# Substitutions in an antibody Fv against archaeal Rpo11

The target is the archaeal DNA-directed RNA polymerase subunit Rpo11.

Target sequence: MEIKVLENEKNRLRFEIVGGSHTLANMITKELWNEGDVTVSGYNLMHPQTQNIVILLETTKKDPKKVLLETLSSIKKKNTEFKTQFAKAMK

Starting Fv, numbered sequentially along each chain: VH: QITLKESGPTLVKPTQTLTLTCTVSGFSLTGYHVHWIRQPPGKALEWLGVIYYNGRKKYNAAFMSRLTITKDNSKNQVVLTMNNMDPVDTATYYCARLNGGPTDEWYWGQGTLVTVSS VL: DIQMTQSPSSLSASVGDRVTITCKASQDILDYLAWYQQKPGKAPKLLIEDVSSRATGVPDRFSGSGYGTDFTFTISSLQPEDIATYFCQQLYKNPWTFGQGTKLEIK

Predicted structure:
């Protein structure tokens, strides 16, 4: 997996995930959309044969890079909580 | 000068549909987001939803089944429609431009009280 | 939804007193917190955004602090015009949610 930054502006971030997937992109962009400051969150497949995914993120006020990193941390916390609750339920 | 003003009926009967219009001045709806927020008498504010500069919307899930927000950029109007009103929906309704634009100024309308009763 | 719980519900203090109000979030909201003042019959007025940043024209006697789940709002020297209800708001996740408010009265 490789990340290429395509646009990096005050309230707008566009980047490419080389070797990404629709599943990863969908999870990230849906979690971003739940953020209060996010006004645009979406992804496109740039070329069918390259599996390159481009994500566009726009924010109202906050730095899009910071918002993205916070969202990735939030996804990690949700995964950890699920693991904990599943283990608990199996006892 | 930036202003937002809510207008519409002040008395609505149970089961009726409420339509409120937010008329904005001093800024373009193509550059800013407008939120709808209500406050039941003596209670906390409740966020209803937002329509963004690009026409995309978010709704509070608690109201999503009966709430629609639309806008007409050329008329400087944002419209709230809420179906199936109930007495518990009695509140002051605000439109607001929050946390947006280069000035970071937050602007609220004066609010309009909507009473839902027989 | 993220619940915002304020303490105390009401407060009575004298002019010149230091007043402290707390707000607790049910989940981590980082620094996505604002404080408002609301007088009877009026729309809310933003005092503080991003935990500690005063809005334009807000006197420096108003301040805020905190991070994560526990936040504090302070009026360093209470003035007669500060009679109002004060409440916090989280802006981290939709739906945005508000504290129930703290009614501040002057003795």
């Amino acid at each position: 997996m490789e990340i290429k930054v395509l646009e990096n502006e005050k309230n707008r971030l566009r980047f490419e995930i080389v070797g990404g997937s629709h599943t990863l992109a969908n999870m990230i962009t849906k979690e971003l959309w739940n953020e209060g400051d996010v006004t645009v969150s979406g992804y496109n497949l740039m070329h069918p044969q390259t599996q390159n995914i481009v994500i566009l993120l726009e924010t109202t006020k906050k730095d899009p890079k910071k918002v993205l990193l916070e969202t990735l941390s939030s996804i990690k916390k949700k995964n950890t909580e699920f693991k904990t609750q599943f283990a608990k339920a199996m006892k | 000068q930036i202003t937002l003003k809510e207008s519409g009926p002040t008395l609505v009967k149970p089961t009726q549909t409420l339509t409120l219009t937010c008329t904005v001045s001093g800024f373009s709806l193509t550059g800013y987001h407008v939120h709808w927020i209500r406050q039941p008498p003596g209670k906390a504010l409740e966020w209803l939803g937002v329509i963004y500069y690009n026409g995309r919307k978010k709704y509070n899930a608690a109201f999503m089944s009966r709430l629609t927000i639309t806008k007409d950029n050329s008329k400087n109007q944002v419209v709230l429609t809420m179906n199936n009103m109930d007495p518990v929906d009695t509140a002051t309704y605000y439109c607001a431009r929050l946390n947006g634009g280069p000035t970071d100024e937050w602007y609220w309308g004066q609010g309009t009280l909507v009473t839902v009763s027989s | 939804d993220i619940q915002m719980t304020q303490s105390p519900s009401s407060l009575s203090a004298s002019v010149g007193d230091r007043v402290t109000i707390t707000c607790k979030a049910s989940q981590d909201i980082l620094d996505y917190l604002a404080w408002y003042q609301q007088k009877p019959g009026k729309a809310p007025k933003l005092l503080i955004e991003d935990v500690s940043s005063r809005a334009t024209g807000v006197p420096d006697r108003f301040s805020g602090s905190g991070y994560g789940t526990d936040f504090t709002f302070t009026i360093s020297s209470l003035q007669p015009e500060d009679i109002a209800t004060y409440f916090c708001q989280q802006l981290y996740k939709n739906p945005w949610t508000f504290g129930q408010g703290t009614k501040l009265e002057i003795k």

All structures and binding outcomes here are computed predictions, and none has been tested by experiment.

## Glycine in place of heavy-chain Asn99

Heavy-chain Asn99, in CDR-H3, hydrogen-bonds to the target's Asp37 and rests against its Lys61. The first mutant removes this side chain by putting glycine in its place.

It scores far below the starting design, which stays as the reference, the best design so far. No reliable binding pose emerges, so there are no new contacts to inspect. Losing the bond to Asp37 is a plausible cause, and glycine may also make the loop too flexible.

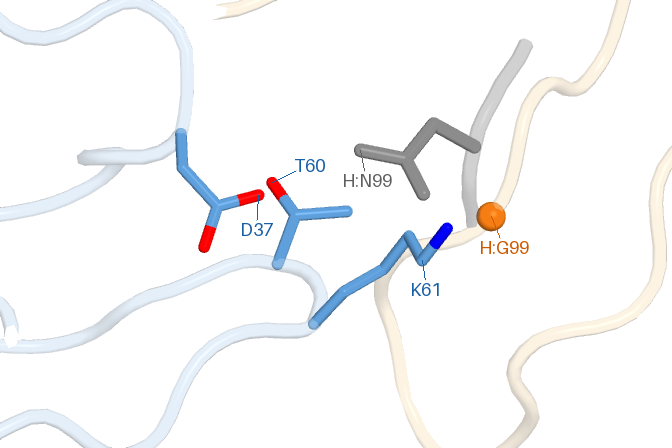
Glycine in place of heavy-chain Asn99, near target Asp37, Thr60 and Lys61, with the old side chain in gray, the new residue in orange and target residues in blue. Throughout, dashed lines are the polar contacts of just the one model drawn; a bond that most other predictions lack is treated as absent in the text.

## Tyrosine in place of light-chain Asp31

In CDR-L1, light-chain Asp31 forms salt bridges with Lys62 and Lys66 of the target. Tyrosine exchanges its small, charged side chain for a large, neutral one.

Predicted affinity decreases sharply, and Asp31 is retained. The Fv can no longer be placed on the target with confidence. A tyrosine ring can lie along a lysine side chain but cannot balance its charge, which suggests that this patch needs an acidic partner.

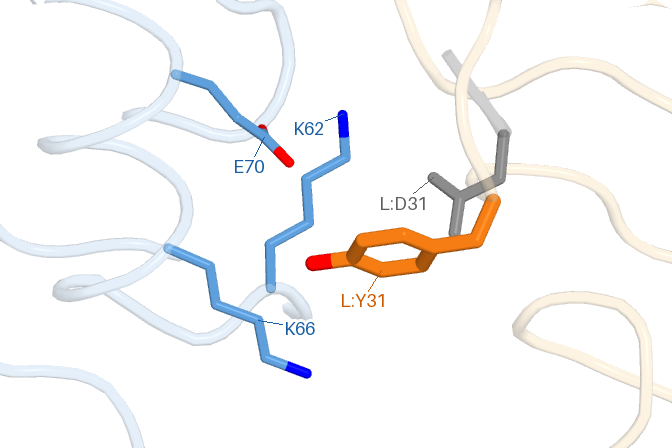
Tyrosine in place of light-chain Asp31, with target Lys62, Lys66 and Glu70.

## Serine in place of light-chain Tyr92

Light-chain Tyr92, in CDR-L3, lies against target Glu35, while its backbone hydrogen-bonds to the backbone of target Gly36. Serine keeps a hydroxyl group but gives up the ring.

This substitution is expected to reduce affinity greatly and is dropped. The modelled complex is too uncertain to interpret. Serine could in principle make the same backbone bond, so the likelier problem is that it removes the packing against Glu35 and offers little in return.

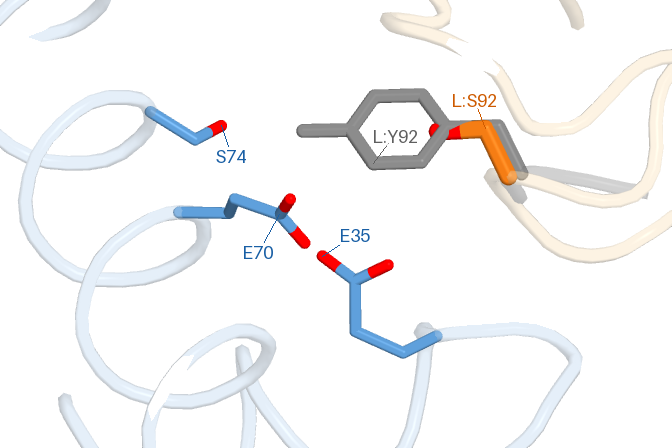
Serine in place of light-chain Tyr92, with target Glu35, Glu70 and Ser74.

## Lysine in place of light-chain Tyr92

The same light-chain Tyr92, with its ring on target Glu35 and its backbone bonded to target Gly36, now becomes lysine.

The mutant scores far above the reference and replaces it. Lys92 keeps the backbone bond and forms salt bridges with the target's Glu35 and Glu70. Elsewhere, heavy-chain His33 loses its hydrogen bond to target Thr60, and light-chain Asp28 and Asp31 lose their salt bridges to target Lys77 and Lys66, respectively. A positive charge between the glutamates apparently outweighs these losses. Tyrosine offers this site packing and serine has little reach, whereas lysine has both length and a complementary charge.

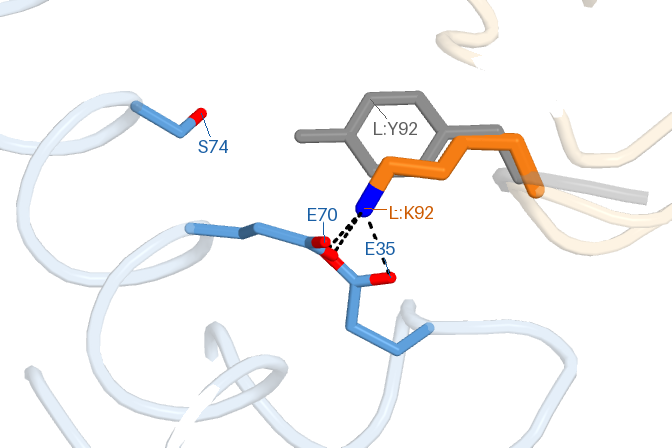
Lysine in place of light-chain Tyr92, with target Glu35, Glu70 and Ser74.

## Tyrosine in place of light-chain Asn94

Further along CDR-L3, light-chain Asn94 makes a backbone-to-backbone hydrogen bond with target Asn34. This mutant puts tyrosine there.

Predicted affinity decreases, so the reference keeps Asn94. Tyr94 trades the Asn34 bond for packing against target Gly36 and a hydrogen bond to its backbone. The bond from heavy-chain His33 to Thr60 and the bridge from light-chain Asp31 to Lys66 return, but heavy-chain Tyr52, Arg56 and Lys58 all lose their packing against target Trp33. The added ring may shift the Fv, gaining local contact at the expense of the other chain.

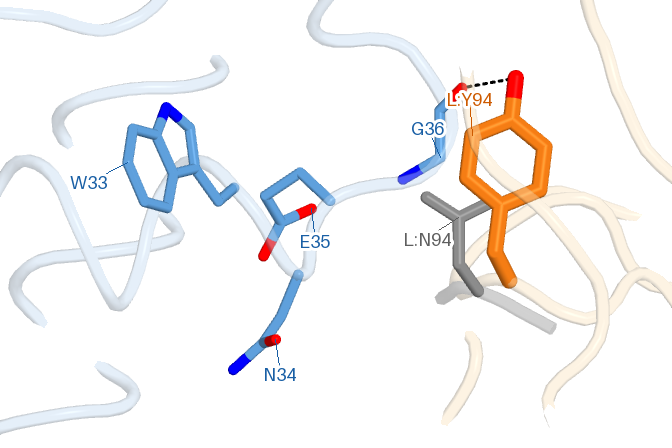
Tyrosine in place of light-chain Asn94, with target Trp33, Asn34, Glu35 and Gly36.

## Leucine in place of heavy-chain Tyr52

In the reference, heavy-chain Tyr52 of CDR-H2 sits against the target's Trp33 and Thr39 and hydrogen-bonds to the backbone of its Val38. Leucine is smaller, with a side chain that cannot hydrogen-bond.

The substitution is expected to enhance affinity and is carried forward alongside light-chain Lys92. Leu52 keeps only the Thr39 contact, but heavy-chain His33 regains its bond to target Thr60, and light-chain Lys93 settles against target Asn34. A compact hydrophobic side chain probably lets the surrounding interface fit better.

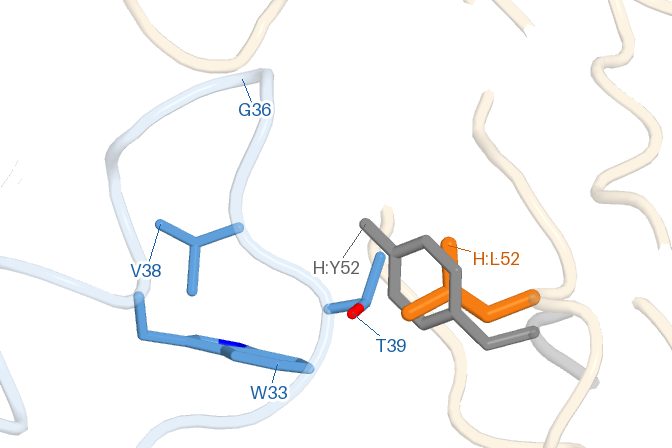
Leucine in place of heavy-chain Tyr52, with target Trp33, Gly36, Val38 and Thr39.

## Phenylalanine in place of heavy-chain Leu52

Heavy-chain Leu52 now touches target Thr39. Phenylalanine restores an aromatic ring at this position, without tyrosine's hydroxyl.

The mutant scores far below the reference, and leucine stays. Phe52 reaches both Trp33 and Thr39, yet heavy-chain His33 loses its bond and packing with target Thr60, and heavy-chain Asn99 loses its bond to target Asp37. The ring seems to hold neighboring loops away from their partners. Tyrosine may partly offset the same bulk through its hydrogen bond to Val38.

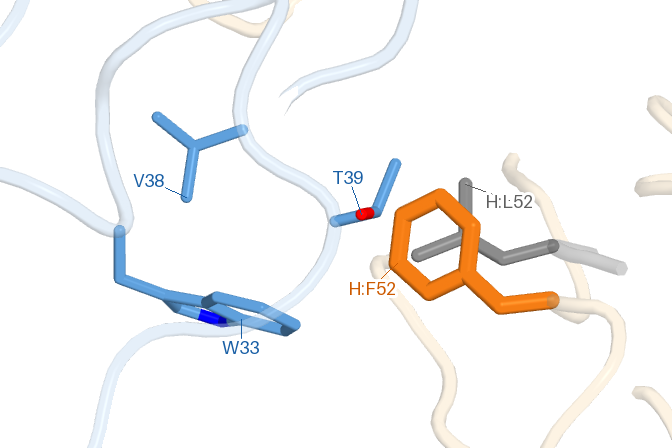
Phenylalanine in place of heavy-chain Leu52, with target Trp33, Val38 and Thr39.

## Serine in place of heavy-chain Gly101, with aspartate and glycine in place of light-chain Glu49 and Lys93

Three substitutions arrive together. Serine replaces heavy-chain Gly101 in CDR-H3, which only grazes target Thr60 and Lys61. Aspartate replaces light-chain Glu49, a framework residue salt-bridged to Lys61. Glycine replaces light-chain Lys93 in CDR-L3, which bridges to target Glu31 and Glu35 and lies against Asn34 and Glu35.

Predicted affinity decreases steeply, and none of the three is kept. The prediction yields no dependable pose. Removing the salt bridges of Lys93 is an obvious suspect, but the shorter acid at position 49 or the serine could also contribute, and this mutant cannot separate them.

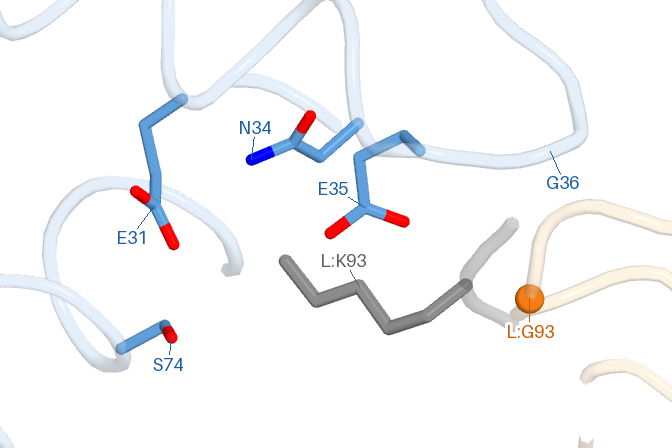
Glycine in place of light-chain Lys93, with target Glu31, Asn34, Glu35, Gly36 and Ser74.

## Glycine in place of heavy-chain Arg56

Heavy-chain Arg56, in CDR-H2, leans on target Trp33. Glycine removes its whole side chain.

The mutant scores about level with the reference, which remains unchanged. Gly56 has no stable contact with the target, so the arginine's packing appears to add little, perhaps because heavy-chain Lys58 also covers Trp33. A contact can be visible in a structure without being important.

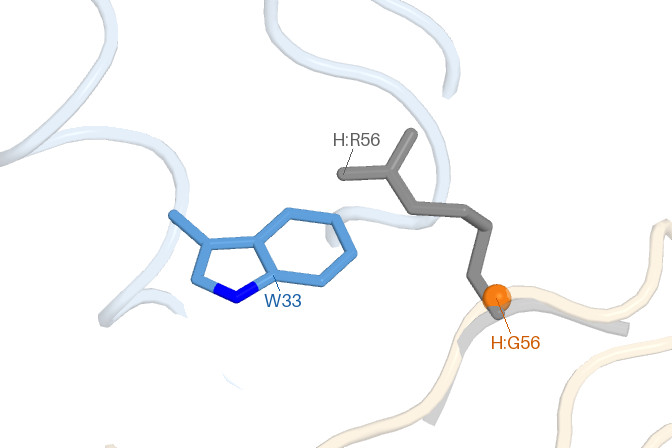
Glycine in place of heavy-chain Arg56, with target Trp33.

## Leucine in place of heavy-chain Asn54

Also in CDR-H2, heavy-chain Asn54 hydrogen-bonds to the backbone of target Thr39. Leucine is similar in size but nonpolar.

This change is expected to reduce affinity and is not adopted. Leu54 finds no lasting partner on the target, and light-chain Lys93 loses its packing against target Asn34. The position probably depends on a polar group that can pair with exposed backbone, which leucine's side chain lacks.

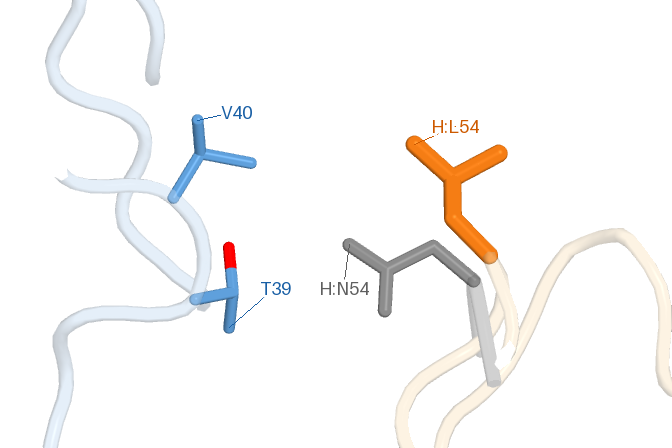
Leucine in place of heavy-chain Asn54, with target Thr39 and Val40.

## Arginine in place of heavy-chain Pro102, with glutamine and tyrosine in place of light-chain Asp28 and Leu30

Arginine replaces heavy-chain Pro102 in CDR-H3, which brushes target Lys10 and Lys61. In CDR-L1, glutamine replaces light-chain Asp28, now in only faint contact with target Lys77, and tyrosine replaces light-chain Leu30, which rests on target Glu70.

Predicted affinity increases, and the triple mutant becomes the reference. Arg102 only skims Lys61, Gln28 has no consistent contact, and Tyr30 lies against Glu70. Nearby, light-chain Asp31 recovers its salt bridge to target Lys66, and light-chain Lys92 adds packing against target Glu35 and Glu70. The gain may come from a closer fit around these charged residues, though no single substitution can be credited.

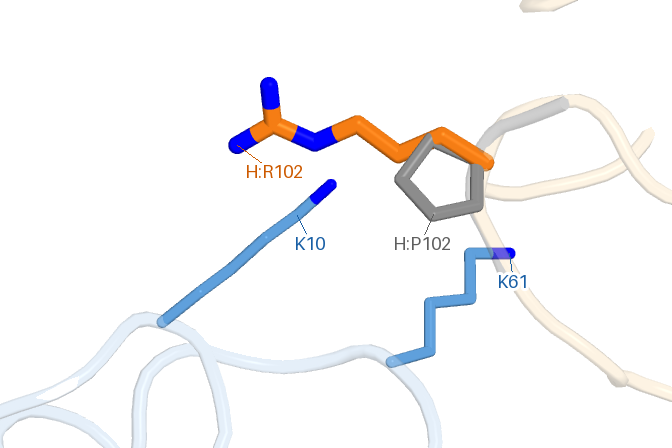
Arginine in place of heavy-chain Pro102, with target Lys10 and Lys61.

## Histidine in place of light-chain Tyr32

Light-chain Tyr32, in CDR-L1, packs against target Lys62 and Glu70 and hydrogen-bonds to the latter. Histidine offers a smaller polar ring.

The mutant scores below the reference, so Tyr32 remains. His32 preserves the Lys62 contact and the hydrogen bond but no longer packs against Glu70, and light-chain Lys93 loses its salt bridge to target Glu35. Tyrosine's size therefore seems to matter along with its ability to hydrogen-bond.

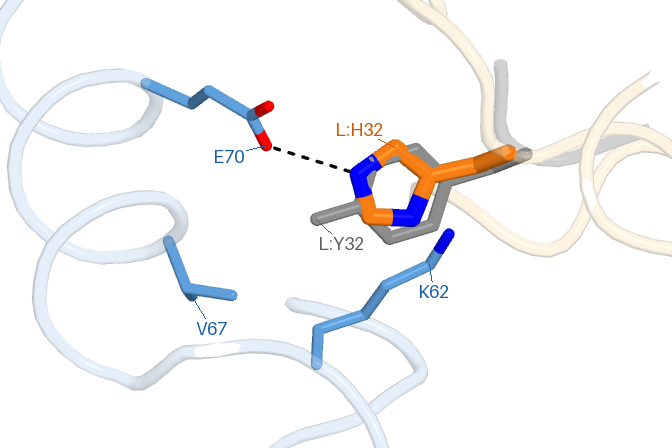
Histidine in place of light-chain Tyr32, with target Lys62, Val67 and Glu70.

## Tyrosine in place of heavy-chain Leu52, with arginine and glutamate in place of light-chain Tyr30 and Lys92

Heavy-chain Leu52, which touches both target Trp33 and Thr39 in the current reference, reverts to tyrosine. Arginine replaces light-chain Tyr30, which lies on target Glu70. Glutamate replaces light-chain Lys92, which packs and forms salt bridges with target Glu35 and Glu70 and shares a backbone bond with Gly36.

Together these are expected to reduce affinity severely, and all are discarded. No trustworthy pose is obtained. Charge reversal at position 92 is the likeliest cause, since it would set an acid between the target's glutamates. However, tyrosine at position 52 has already scored below leucine, and the effect of Arg30 alone is unknown.

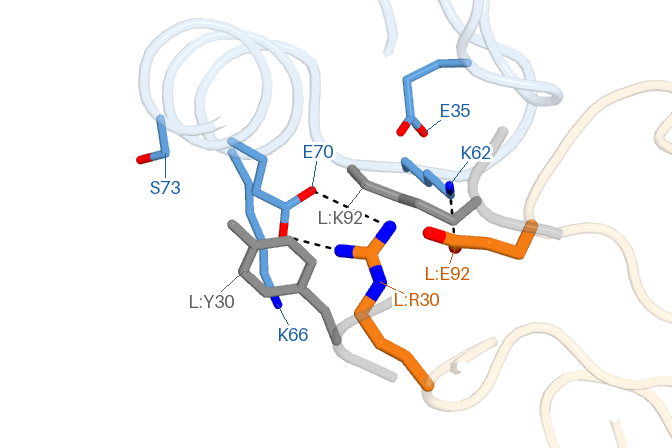
Glutamate and arginine in place of light-chain Lys92 and Tyr30, respectively, with target Glu35, Lys62, Lys66, Glu70 and Ser73.

## Arginine in place of heavy-chain Tyr53

Heavy-chain Tyr53, in CDR-H2, both hydrogen-bonds to target Glu58 and rests against it. Arginine brings a positive charge to this position.

Predicted affinity is essentially unchanged, and the reference keeps tyrosine. Arg53 forms no salt bridge with Glu58 and makes only glancing contact with target Thr59. The contacts do not explain why this costs so little, although the Glu58 interaction may simply be dispensable.

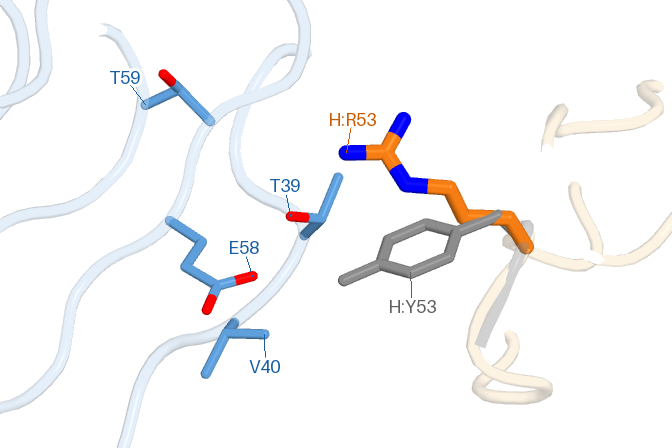
Arginine in place of heavy-chain Tyr53, with target Thr39, Val40, Glu58 and Thr59.

## Phenylalanine in place of heavy-chain Lys58

Heavy-chain Lys58, in CDR-H2, hydrogen-bonds to the backbone of the target's Trp33, Glu35 and Val38, and also lies along Trp33. This mutant carries phenylalanine instead.

It scores far below the reference and is set aside, with no convincing arrangement of the complex. Lysine's amino group suits the backbone carbonyls exposed where a target helix gives way to a loop. Phenylalanine might pack against tryptophan, but it cannot donate those hydrogen bonds, which probably accounts for the loss.

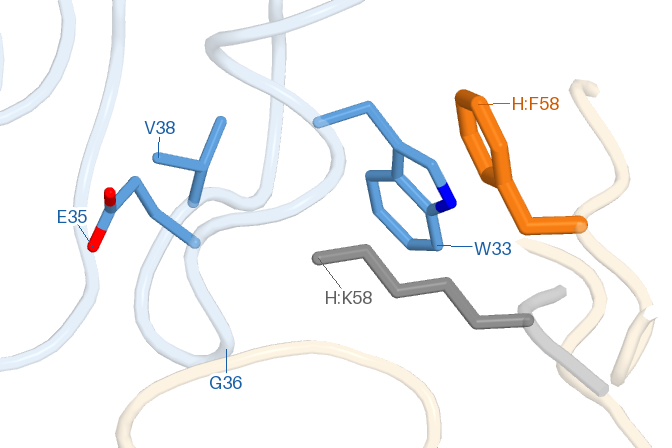
Phenylalanine in place of heavy-chain Lys58, with target Trp33, Glu35, Gly36 and Val38.

## Tyrosine in place of light-chain Glu49

The framework residue light-chain Glu49 forms a salt bridge with target Lys61. Here it alone changes, to tyrosine.

Predicted affinity decreases, and Glu49 is kept. Tyr49 hardly reaches Lys61, while packing is lost between heavy-chain Tyr53 and target Glu58 and between light-chain Lys92 and target Glu35. The missing charge pair is the simplest explanation, suggesting that a residue outside the CDRs can contribute directly.

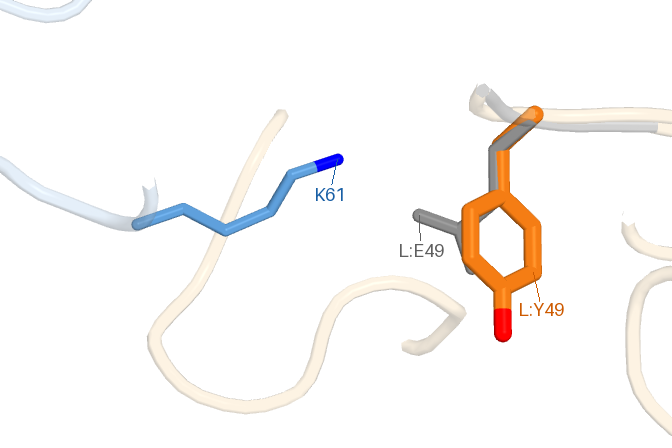
Tyrosine in place of light-chain Glu49, with target Lys61.

## Tryptophan in place of heavy-chain Gly101

Heavy-chain Gly101, in CDR-H3, has only marginal contact with target Thr60 and Lys61. Tryptophan puts the largest side chain where there was none.

The mutant scores about the same as the reference and is not carried forward. Trp101 finds a contact with target Lys10. There seems to be room for bulk here, but covering a flexible lysine at the rim of the interface may be worth little.

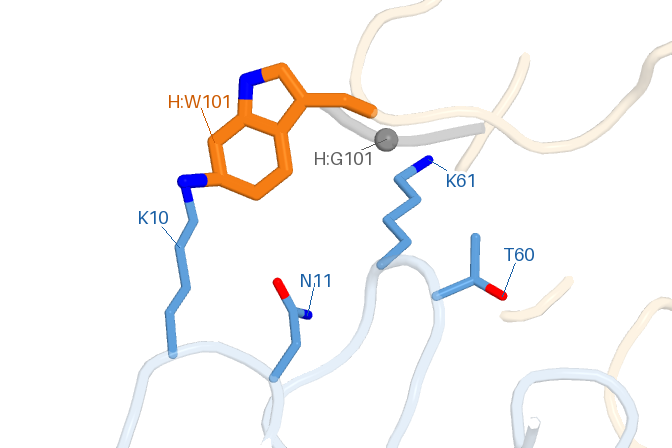
Tryptophan in place of heavy-chain Gly101, with target Lys10, Asn11, Thr60 and Lys61.

## Threonine in place of heavy-chain Leu52

Heavy-chain Leu52 sits against target Trp33 and Thr39. Threonine is shorter and more polar.

This substitution is expected to reduce affinity, so leucine is retained. Thr52 touches only Thr39. Heavy-chain Asn54 loses its bond to the Thr39 backbone, and heavy-chain Tyr53 and light-chain Lys93 lose their packing against target Glu58 and Asn34, respectively. Taken with tyrosine and phenylalanine, the result suggests a narrow preference, with rings too bulky and threonine too small or too polar.

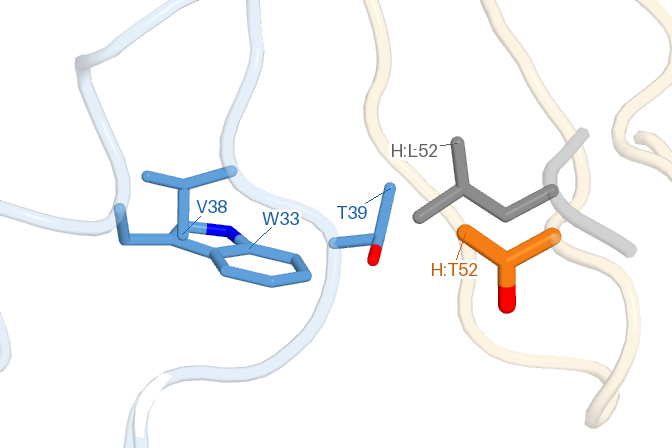
Threonine in place of heavy-chain Leu52, with target Trp33, Val38 and Thr39.

## The resulting design

The best design overall carries heavy-chain Leu52 and Arg102 with light-chain Gln28, Tyr30 and Lys92. It scores far above the starting Fv, and its interface is predicted with confidence.

Final sequences: VH: QITLKESGPTLVKPTQTLTLTCTVSGFSLTGYHVHWIRQPPGKALEWLGVILYNGRKKYNAAFMSRLTITKDNSKNQVVLTMNNMDPVDTATYYCARLNGGRTDEWYWGQGTLVTVSS VL: DIQMTQSPSSLSASVGDRVTITCKASQQIYDYLAWYQQKPGKAPKLLIEDVSSRATGVPDRFSGSGYGTDFTFTISSLQPEDIATYFCQQLKKNPWTFGQGTKLEIK

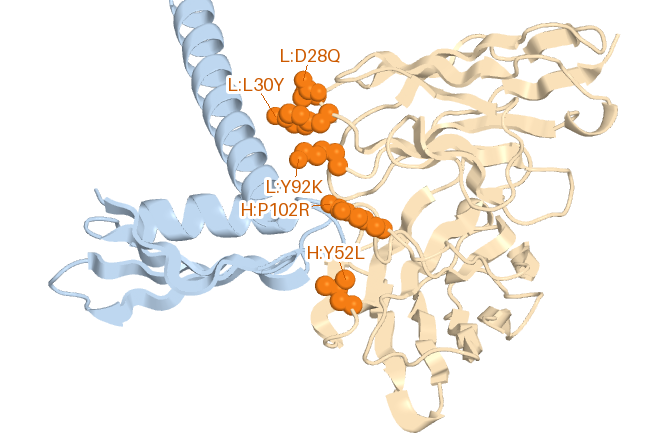
The whole final complex, with the target in pale blue, the Fv in pale orange and side chains that differ from the start as orange spheres.

## What Rpo11 asks of a binder

The predictions favor a light chain that matches the target's charges patch by patch. Lysines at light-chain positions 92 and 93 serve the acidic patch of Glu31, Glu35 and Glu70, while light-chain Asp31, Glu49 and Asp50 face the basic patch of Lys61, Lys62 and Lys66. Between the patches, light-chain Tyr32 is preferred to histidine. Light-chain Gln28 and Tyr30 and heavy-chain Arg102 are supported only as a group.

On the heavy chain, the predictions favor hydrogen-bond donors: Lys58 and Asn54 for the target's exposed backbone, and Asn99 for its Asp37. Heavy-chain position 52 does best with a medium-sized aliphatic side chain beside target Trp33 and Thr39. Heavy-chain positions 53, 56 and 101 each tolerate the single substitution tried, without benefit.

The changes to avoid, on these predictions, are those that remove or reverse the central paired charges, replace those donors with nonpolar residues or glycine, or put an aromatic ring at heavy-chain position 52 or light-chain position 94, where extra local contact comes with losses elsewhere in the interface.